The target is a phage tail protein.

Target sequence: MTMDILKGLLLINGVDVFVDYGAFLAEEKAGDTKNYSALLKPPSAKPHTAVSFREKDGEKLPDALLPAWEARDVTLQFAIIAADRAQFLSRYSSFLKFLKAGNKGWLTINPPELGRSYRMYYKDCTDYTQLTDFGGEVIAKFSVKFREPVPSL

Starting binder sequence: MRIITREEVEEFLEKRGIDFEELVEAVREAFREGRLSRISVIDSISKYLKENPDKYPGVDKKDDDILWGIISYVIFRLQ

Predicted complex (target, then binder):
């Protein structure tokens, strides 16, 4: 019968964001894979502490290097689908409030297909674009920037 | 990015002899049978349209806005 193709694809703090908000990960353009690239991108290494002397080539570092990962920003591209403009505005507002509030501000972002979770917090929402006017039905895209202060591999 | 209307999508499909209900059912069946990935629904539908130019002539040569409109309209009908 009816197949719910968008359900169960993204959990945030245990919430299926499609079920609760009509939200799903969508690319900026059809055929784009930027969401997967953003989530899977490895973190950058922190610069090591180094000293540079004018009279000597290069830099001096300690014998033991203590490598660590940098915090990273992750931008994810979302869409919200709604049956009418009122539902869209409610879903959009509620979703952003949900992301801001989190669990004491924290978001556990779990795309089950990737087999891992990411601990992040909300930073910003940009690039809002309504793509359709189908006699009330709405789909719109927007970007949300998150920060993962302690990335894990 | 411009707003894509239902009329624009319907006109595009009609001019190319594409039956929208048949398209929706073909996509639905492809998802049901596992031939299209649910992890990237938009990308999967886009690839399906582009890989079947005999059924969907001109879609592979259209700008991203109208392609996105077609995909969105299909998604509305799949729900």
């Amino acid at each position: 019968m009816t197949m719910d193709i968008l359900k169960g694809l993204l959990l945030i703090n245990g919430v299926d964001v499609f079920v609760d908000y009509g939200a799903f990960l969508a690319e900026e353009k059809a055929g784009d894979t930027k969401n997967y690239s953003a989530l899977l991108k490895p973190p950058s290494a922190k610069p090591h502490t180094a000293v540079s002397f004018r009279e000597k080539d290069g830099e001096k570092l300690p014998d033991a290097l203590l490598p660590a990962w940098e915090a990273r920003d992750v931008t994810l591209q979302f869409a919200i689908i709604a049956a009418d403009r009122a539902q869209f505005l409610s879903r959009y507002s509620s979703f952003l409030k949900f992301l801001k509030a989190g669990n004491k501000g924290w978001l556990t972002i779990n795309p089950p297909e990737l087999g891992r979770s990411y601990r992040m917090y909300y930073k910003d929402c940009t690039d809002y674009t309504q793509l359709t006017d189908f006699g009330g039905e709405v789909i719109a895209k927007f970007s949300v920037k998150f920060r993962e202060p302690v990335p894990s591999l | 990015m411009r707003i894509i209307t239902r009329e624009e999508v319907e006109e595009f499909l009609e001019k190319r002899g594409i039956d929208f209900e048949e398209l929706v059912e073909a996509v639905r069946e492809a998802f049901r049978e596992g031939r299209l990935s649910r992890i990237s629904v938009i990308d999967s539908i886009s690839k399906y349209l582009k890989e079947n130019p005999d059924k969907y002539p001109g879609v592979d040569k259209k700008d991203d806005d109208i392609l996105w409109g077609i995909i969105s309209y299909v998604i509305f009908r799949l729900q």

All structures and outcomes described here are computed, with effects on binding inferred from models of the complex and never measured.

## Trial 1: Helices 2 and 4

With p.Phe31Val/p.Arg32Phe/p.Tyr73Val/p.Phe76Leu, the binder comes out behind the starting design in the prediction. Originally, binder Phe31 rests on target Met3 and Ile5, Tyr73 on target Phe134, and Phe76 on a patch including target Ile81, Phe134 and Ile139. Shrinking these aromatics may remove hydrophobic surface, but the variant cannot be placed reliably enough to tell. The starting design remains the current lead.

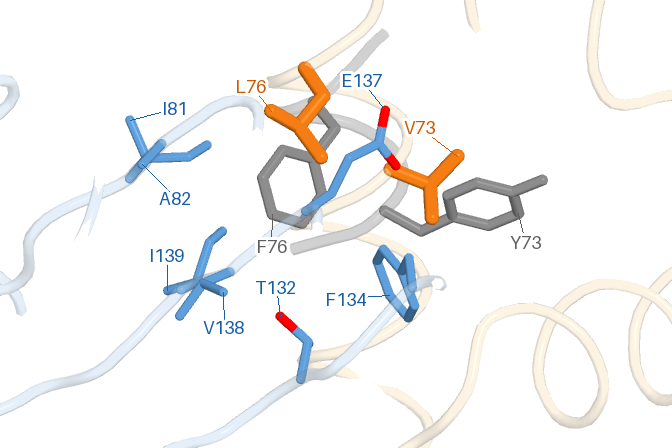
Substitutions p.Phe76Leu and p.Tyr73Val near target Ile81, Phe134 and Ile139, with old side chains gray, new ones orange and target residues blue. Throughout, dashed lines are the polar contacts of just the one model drawn; a bond that most other predictions lack is treated as absent in the text.

## Trial 2: Position 32

The substitution p.Arg32Glu leaves the prediction essentially unchanged. Arginine and glutamate both merely graze the target's N-terminus from helix 2, which may explain why reversing the charge matters so little. The current lead stands.

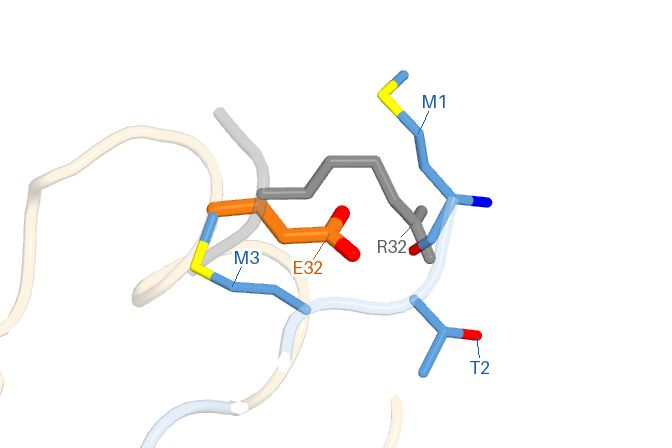
Substitution p.Arg32Glu beside target Met1, Thr2 and Met3.

## Trial 3: Helices 2, 3 and 4

The combination p.Arg32Glu/p.Ile42Phe/p.Ser46Ala/p.Ser72Met is more likely to bind, by the model, and becomes the current lead. In helix 4, Ser72 hardly reaches the target, whereas methionine lies against target Phe24, Ala79 and Ile139. In helix 3, Phe42 keeps isoleucine's contact with target Ala26 and trades Phe24 for Glu27, while Ala46 meets target Ala30 as serine did. A flexible, nonpolar side chain filling space at position 72 is a plausible contributor, although only the neutral Glu32 has been tested alone.

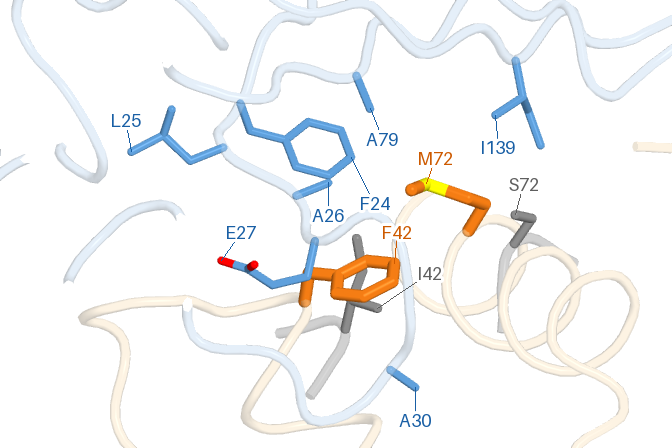
Substitutions p.Ile42Phe and p.Ser72Met with target Phe24, Ala26, Glu27, Ala79 and Ile139.

## Trial 4: Positions 1, 38, 41 and 72

The prediction puts p.Met1Arg/p.Arg38Asp/p.Val41Ala/p.Met72Gln behind the current lead, and the set is dropped. The binder's loop residue Arg38 hydrogen-bonds to the backbone of target Ile5 and Lys7 and forms a salt bridge with target Glu113; short, acidic aspartate does neither. Binder Gln72 gains a hydrogen bond to target Thr132 but leaves Phe24 and Ala79, and binder Arg1 lacks methionine's contact with target Leu131. The binder also shifts, further obscuring the individual effects.

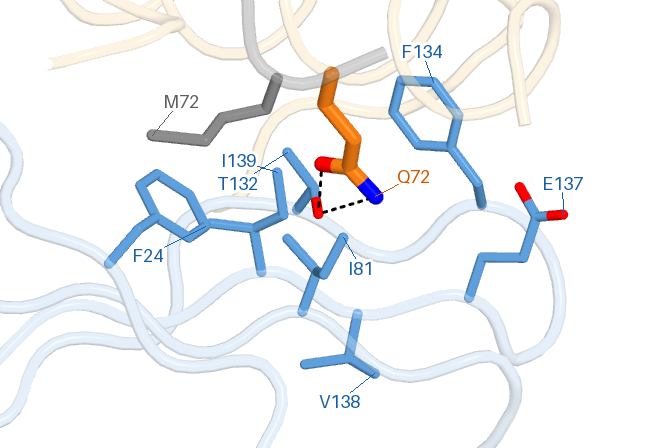
Substitution p.Met72Gln among target Phe24, Thr132 and Ile139.

## Trial 5: Positions 6 and 38

The pair p.Arg6Leu/p.Arg38His is less likely to bind, by the model, and is not kept. In helix 1, leucine gives up the salt bridge from binder Arg6 to target Glu137. Binder His38 touches target Ile5 but loses arginine's backbone hydrogen bonds and its pairing with target Glu113. Histidine probably lacks the reach and hydrogen-bond donors for this site, though either substitution could account for the decline.

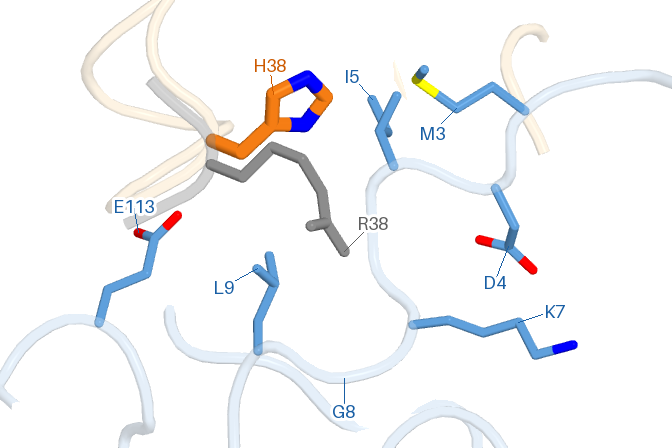
Substitution p.Arg38His near target Ile5, Lys7, Leu9 and Glu113.

## Trial 6: Position 39

On its own, p.Ile39Phe comes out ahead in the prediction and is carried forward. In the loop before helix 3, isoleucine contacts target Tyr36, Glu113 and Leu114. Phenylalanine retains these and extends to target Leu25, Asn35, Leu39 and Pro111, suggesting that the ring better fills a largely hydrophobic pocket. Nearby, binder Ser37 gains a hydrogen bond to target Glu113 and binder Ser40 one to the backbone of target Leu25. The salt bridge from binder Arg38 disappears, so it seems dispensable.

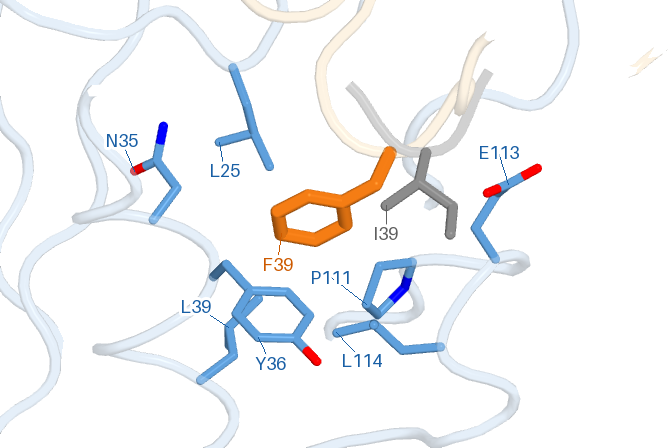
Substitution p.Ile39Phe among target Leu25, Tyr36, Leu39, Pro111 and Leu114.

## Trial 7: Positions 67 and 76

The variant p.Leu67Gln/p.Phe76Ala falls behind the current lead in the prediction and is set aside. In helix 4, Phe76 covers target Ile81, Ala82, Glu137 and Ile139, of which alanine keeps only Ile81. Binder Gln67 still meets target Ala30, but offers a polar side chain to a methyl group. Binder Phe39 also loses part of its pocket. The cost cannot be assigned to either substitution.

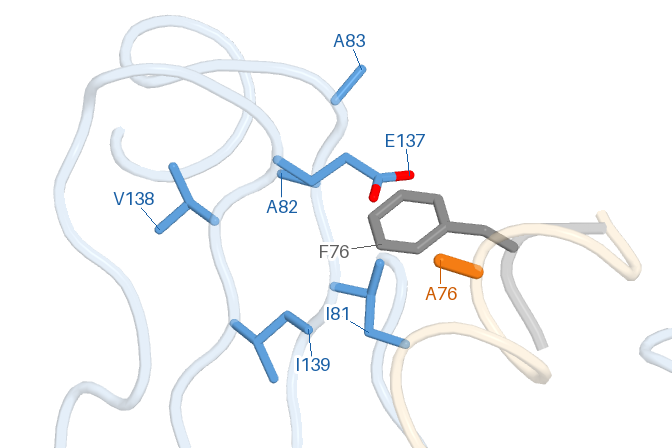
Substitution p.Phe76Ala beside target Ile81, Ala82, Glu137 and Ile139.

## Trial 8: Positions 1, 67, 72 and 78

By the model, p.Met1Leu/p.Leu67Phe/p.Met72Ile/p.Leu78Val is much less likely to bind, so the current lead stays. Binder Leu1 loses methionine's hold on target Thr129 and Leu131, and binder Ile4 loses its backbone hydrogen bond to that leucine. Binder Ile72 abandons target Phe24, Ala79 and Ile139 for Leu131, Phe67 only brushes target Ala30, and Val78 moves from target Leu6 to Ile5. All the replacements are hydrophobic, so shape and reach appear to matter too.

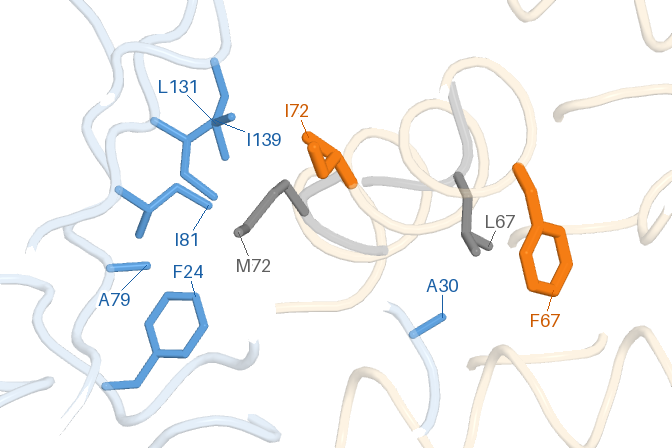
Substitutions p.Met72Ile and p.Leu67Phe with target Phe24, Ala30, Leu131 and Ile139.

## Trial 9: Positions 21, 59, 72 and 76

The set p.Glu21Asp/p.Val59Ile/p.Met72Ala/p.Phe76Leu comes out behind in the prediction and goes no further. Binder positions 21 and 59 make no lasting target contact before or after. Binder Leu76 stays on target Glu137 and Ile139, exchanging Ile81 and Ala82 for Phe134. The clearest loss is at binder position 72, where alanine seems too short to reach target Phe24 and Ala79.

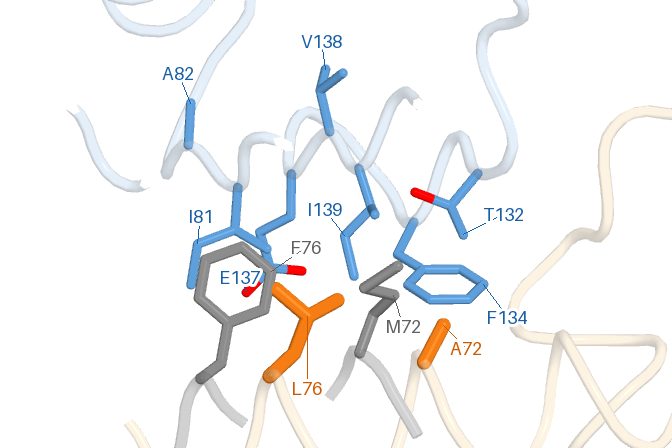
Substitutions p.Phe76Leu and p.Met72Ala near target Ile81, Phe134, Glu137 and Ile139.

## Trial 10: Positions 39 and 41

Introducing p.Phe39Asn/p.Val41Ala puts the binder far behind in the prediction, and neither substitution is retained. Binder Asn39 touches target Leu9 and Glu113 but vacates the pocket around Tyr36, Leu39 and Leu114. In helix 3, Val41 lies against target Leu6 and Leu9, whereas alanine just skims Leu6. Both changes remove nonpolar packing, the probable cause of the drop.

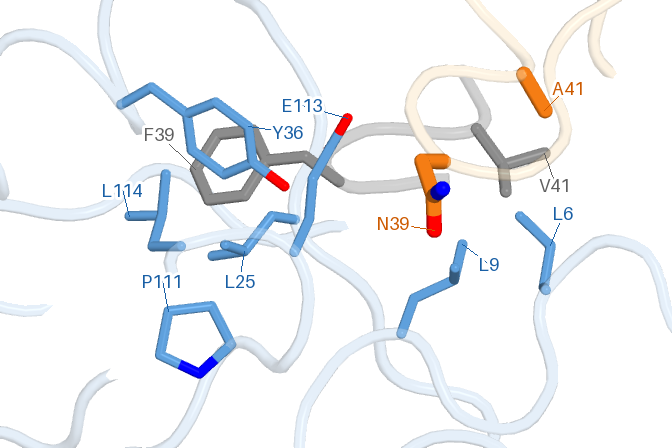
Substitutions p.Phe39Asn and p.Val41Ala with target Leu6, Leu9, Tyr36, Glu113 and Leu114.

## Trial 11: Positions 6 and 76

The pair p.Arg6Gln/p.Phe76Ala is much more likely to bind, by the model, and becomes the current lead. Binder Gln6 exchanges the salt bridge with target Glu137 for packing on Phe134 and a backbone hydrogen bond to Asp133. Binder Ala76 keeps only faint contact with target Ile81 and Glu137. Meanwhile, binder Arg2 gains a backbone hydrogen bond to target Leu131, and binder Met1 reaches target Tyr128.

The binder's N-terminal strand thus pairs more extensively with the target's strand, perhaps because removing bulk lets it settle closer. Since Ala76 also occurs in the unfavorable variant of trial 7, its effect may depend on its partner; neither substitution is isolated.

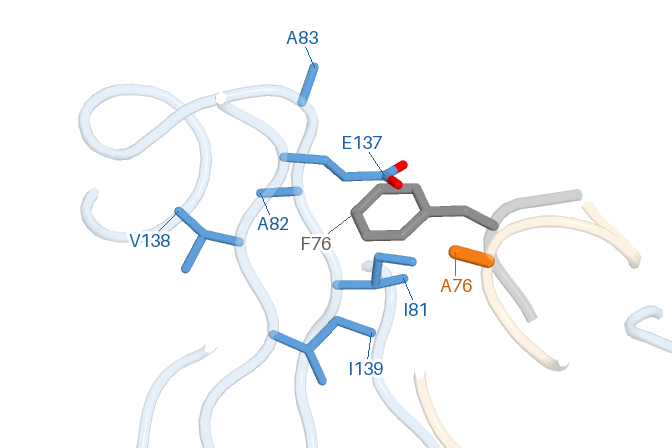
Substitution p.Phe76Ala near target Ile81, Glu137 and Ile139.

## Trial 12: Positions 1, 43, 73 and 79

The prediction places p.Met1Asp/p.Asp43His/p.Tyr73Gln/p.Gln79Tyr far behind the current lead, which is retained. Binder His43 removes a like-charge approach to target Glu27 and hydrogen-bonds to the backbone of target Gly31. Binder Tyr79 moves from target Leu6 to Phe18 and Ile81, while Gln73 stays on target Phe134. However, binder Asp1 loses target Tyr128 and Leu131, and the backbone bonds from binder Arg2 and Gln6 vanish. Weaker strand pairing may outweigh the local gains.

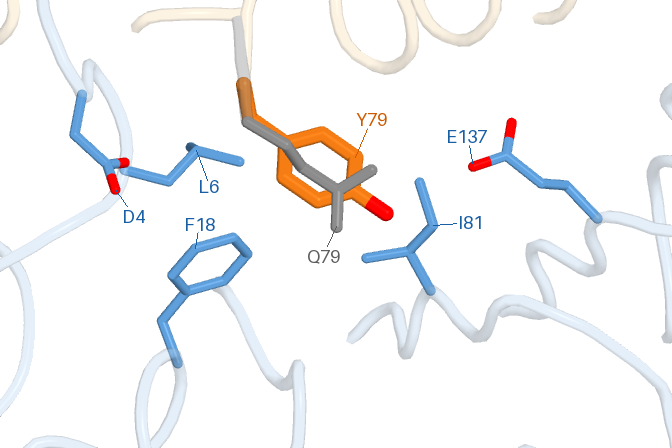
Substitution p.Gln79Tyr near target Leu6, Phe18 and Ile81.

## Trial 13: Position 1

The single substitution p.Met1Gly makes the binder much less likely to bind, by the model, and is discarded. Binder Met1 lies across target Tyr128, Thr129 and Leu131, whereas glycine scarcely meets Thr129. The adjacent backbone bond from binder Arg2 to target Leu131 is also lost. Methionine therefore seems to fasten the end of the strand, consistent with the poorer packing of arginine, leucine and aspartate here.

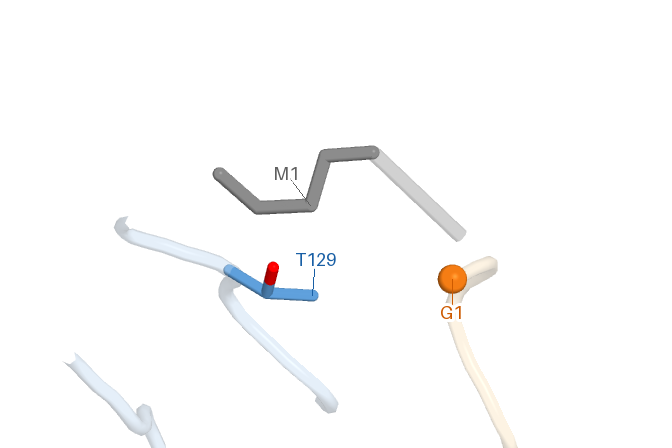
Substitution p.Met1Gly beside target Thr129, with the old binder superimposed on the new pose.

## Trial 14: Positions 11 and 40

With p.Glu11Arg/p.Ser40Met, the design comes out behind in the prediction, leaving the current lead in place. Binder position 11 stays clear of the target. Loop residue Ser40 only grazes target Leu25, while methionine packs against Leu25, Asn35 and Tyr36. Yet binder Phe39 loses target Leu39, and binder Met72 loses target Phe134, so the added bulk may disturb existing contacts.

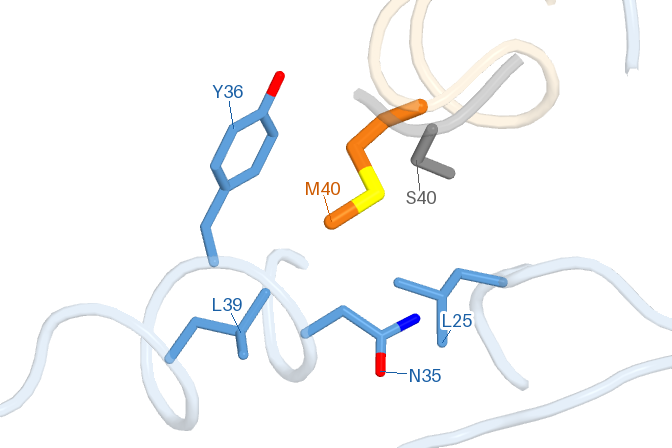
Substitution p.Ser40Met with target Leu25, Asn35, Tyr36 and Leu39.

## Trial 15: Position 75

Alone, p.Ile75Ala falls far behind in the prediction and is not adopted. Ile75, in helix 4, rests on target Phe24; alanine loses that contact and only brushes target Leu6 and Ile81. The binder shifts, separating its Met1 from target Tyr128 and Thr129 and breaking the backbone bond from its Arg2. The isoleucine appears to help position the whole binder.

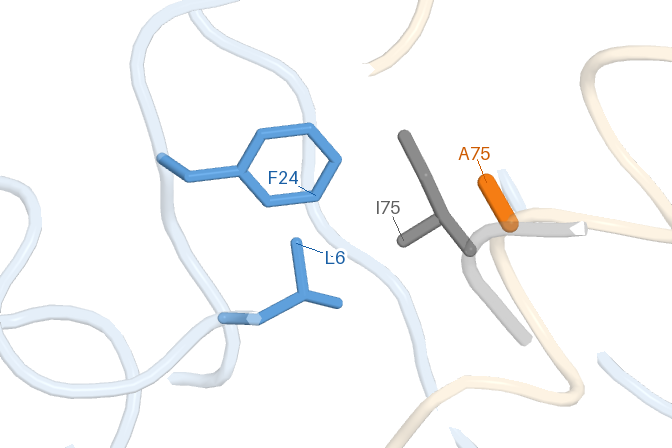
Substitution p.Ile75Ala near target Leu6 and Phe24.

## Trial 16: Positions 38, 65, 67 and 72

The combination p.Arg38Ser/p.Asp65Glu/p.Leu67Phe/p.Met72Asp is much less likely to bind, by the model, and is dropped. Binder Ser38 keeps the hydrogen bond to target Ile5 but loses the one to Lys7. Binder positions 65 and 67 detach from target Gln130 and Ala30, respectively. Binder Asp72 leaves target Phe24, Phe134 and Ile139, a nonpolar surface presumably ill suited to a carboxylate. The pose changes, and binder Met1 comes away too.

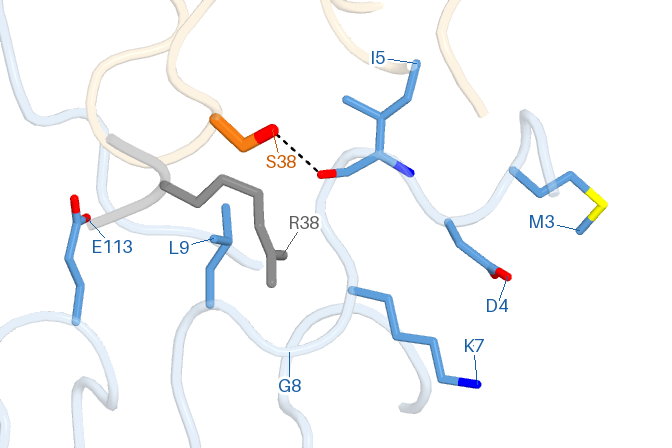
Substitution p.Arg38Ser near target Ile5, Lys7 and Leu9.

## Trial 17: Positions 40 and 55

The variant p.Ser40Met/p.Lys55Arg comes out far behind in the prediction and is not kept. Binder Met40 packs on target Leu25 and Asn35, going beyond serine's light touch, while binder position 55 remains off the interface. Binder Met72 again loses target Phe134, but the contacts do not explain so large a decline.

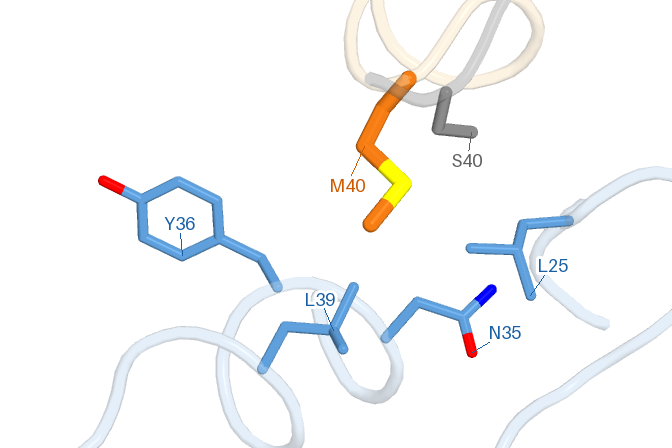
Substitution p.Ser40Met beside target Leu25 and Asn35.

## Trial 18: Positions 31, 39, 64 and 76

The model finds p.Phe31Lys/p.Phe39Met/p.Asp64Glu/p.Ala76Pro much less likely to bind, and the current lead stands. Binder Met39 keeps target Tyr36, Glu113 and Leu114 but misses Asn35 and Leu39. Binder Glu64 loses aspartate's salt bridge with target Lys29, and binder Lys31 brings a charge near target Ile5. Binder Pro76 touches as little as alanine did and may distort helix 4. Strand pairing at binder Arg2 is also lost, leaving several possible causes.

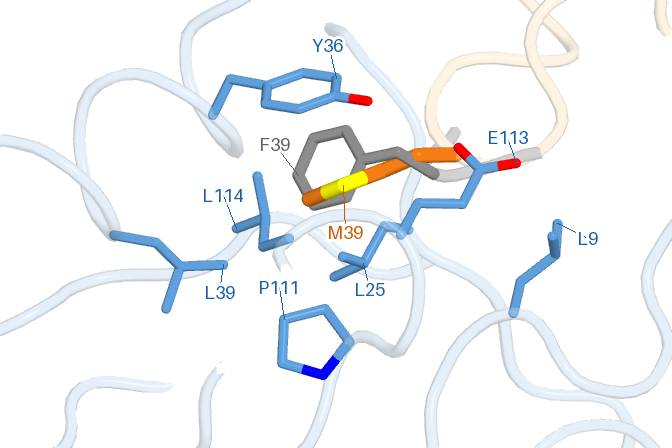
Substitution p.Phe39Met among target Tyr36, Leu39, Glu113 and Leu114.

## Trial 19: Positions 15 and 40

The pair p.Lys15Glu/p.Ser40Met ends up far behind in the prediction and is set aside. Binder position 15 has no stable target contact with either charge. Binder Met40 rests on target Tyr36 instead of grazing Leu25, while binder Phe39 and Met72 lose target Leu39 and Phe134, respectively. Every variant containing Met40 falls behind despite different partners, which implicates the methionine without isolating it.

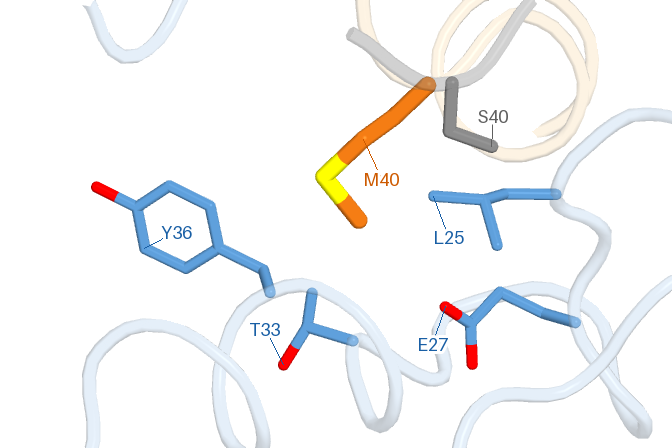
Substitution p.Ser40Met near target Leu25 and Tyr36.

## What the predictions favor

The best design is that of trial 11, carrying p.Arg6Gln/p.Arg32Glu/p.Ile39Phe/p.Ile42Phe/p.Ser46Ala/p.Ser72Met/p.Phe76Ala. By the model, it is much more likely to bind than the starting design, and its interface is predicted with confidence.

Final binder sequence: MRIITQEEVEEFLEKRGIDFEELVEAVREAFEEGRLSRFSVFDSIAKYLKENPDKYPGVDKKDDDILWGIIMYVIARLQ

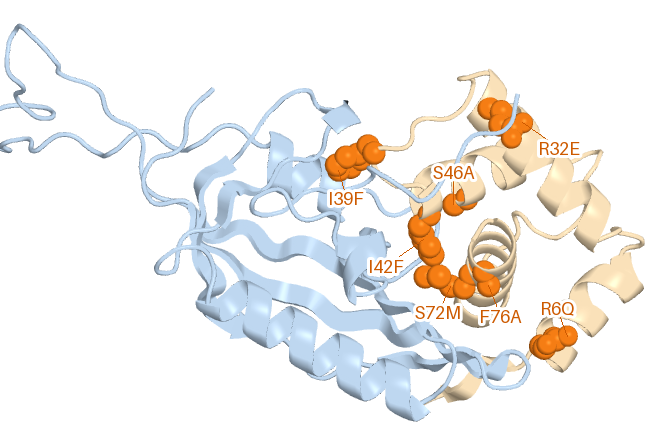
The final complex, with the target pale blue, the binder pale orange and side chains that differ from the start shown as orange spheres.

The predictions favor a binder whose residues 2, 4 and 6 pair through the backbone with target Leu131 and Asp133, secured by methionine at position 1. They also favor an aromatic ring at binder position 39, filling the pocket of target Tyr36, Leu39 and Leu114, and a bulky aliphatic side chain such as isoleucine at position 75, against target Phe24. Single substitutions support the choices at positions 1, 39 and 75.

Combined substitutions suggest, less firmly, a long nonpolar side chain at binder position 72, arginine at 38 to bond with the target's N-terminal backbone, and valine at 41. Gln6 and Ala76 are favored as a pair, while position 32 tolerates either charge.

The predictions argue against shortening the main hydrophobic anchors or making them polar, and probably against methionine at binder position 40. Above all, they disfavor gaining a local contact at the expense of strand pairing or the existing hydrophobic fit.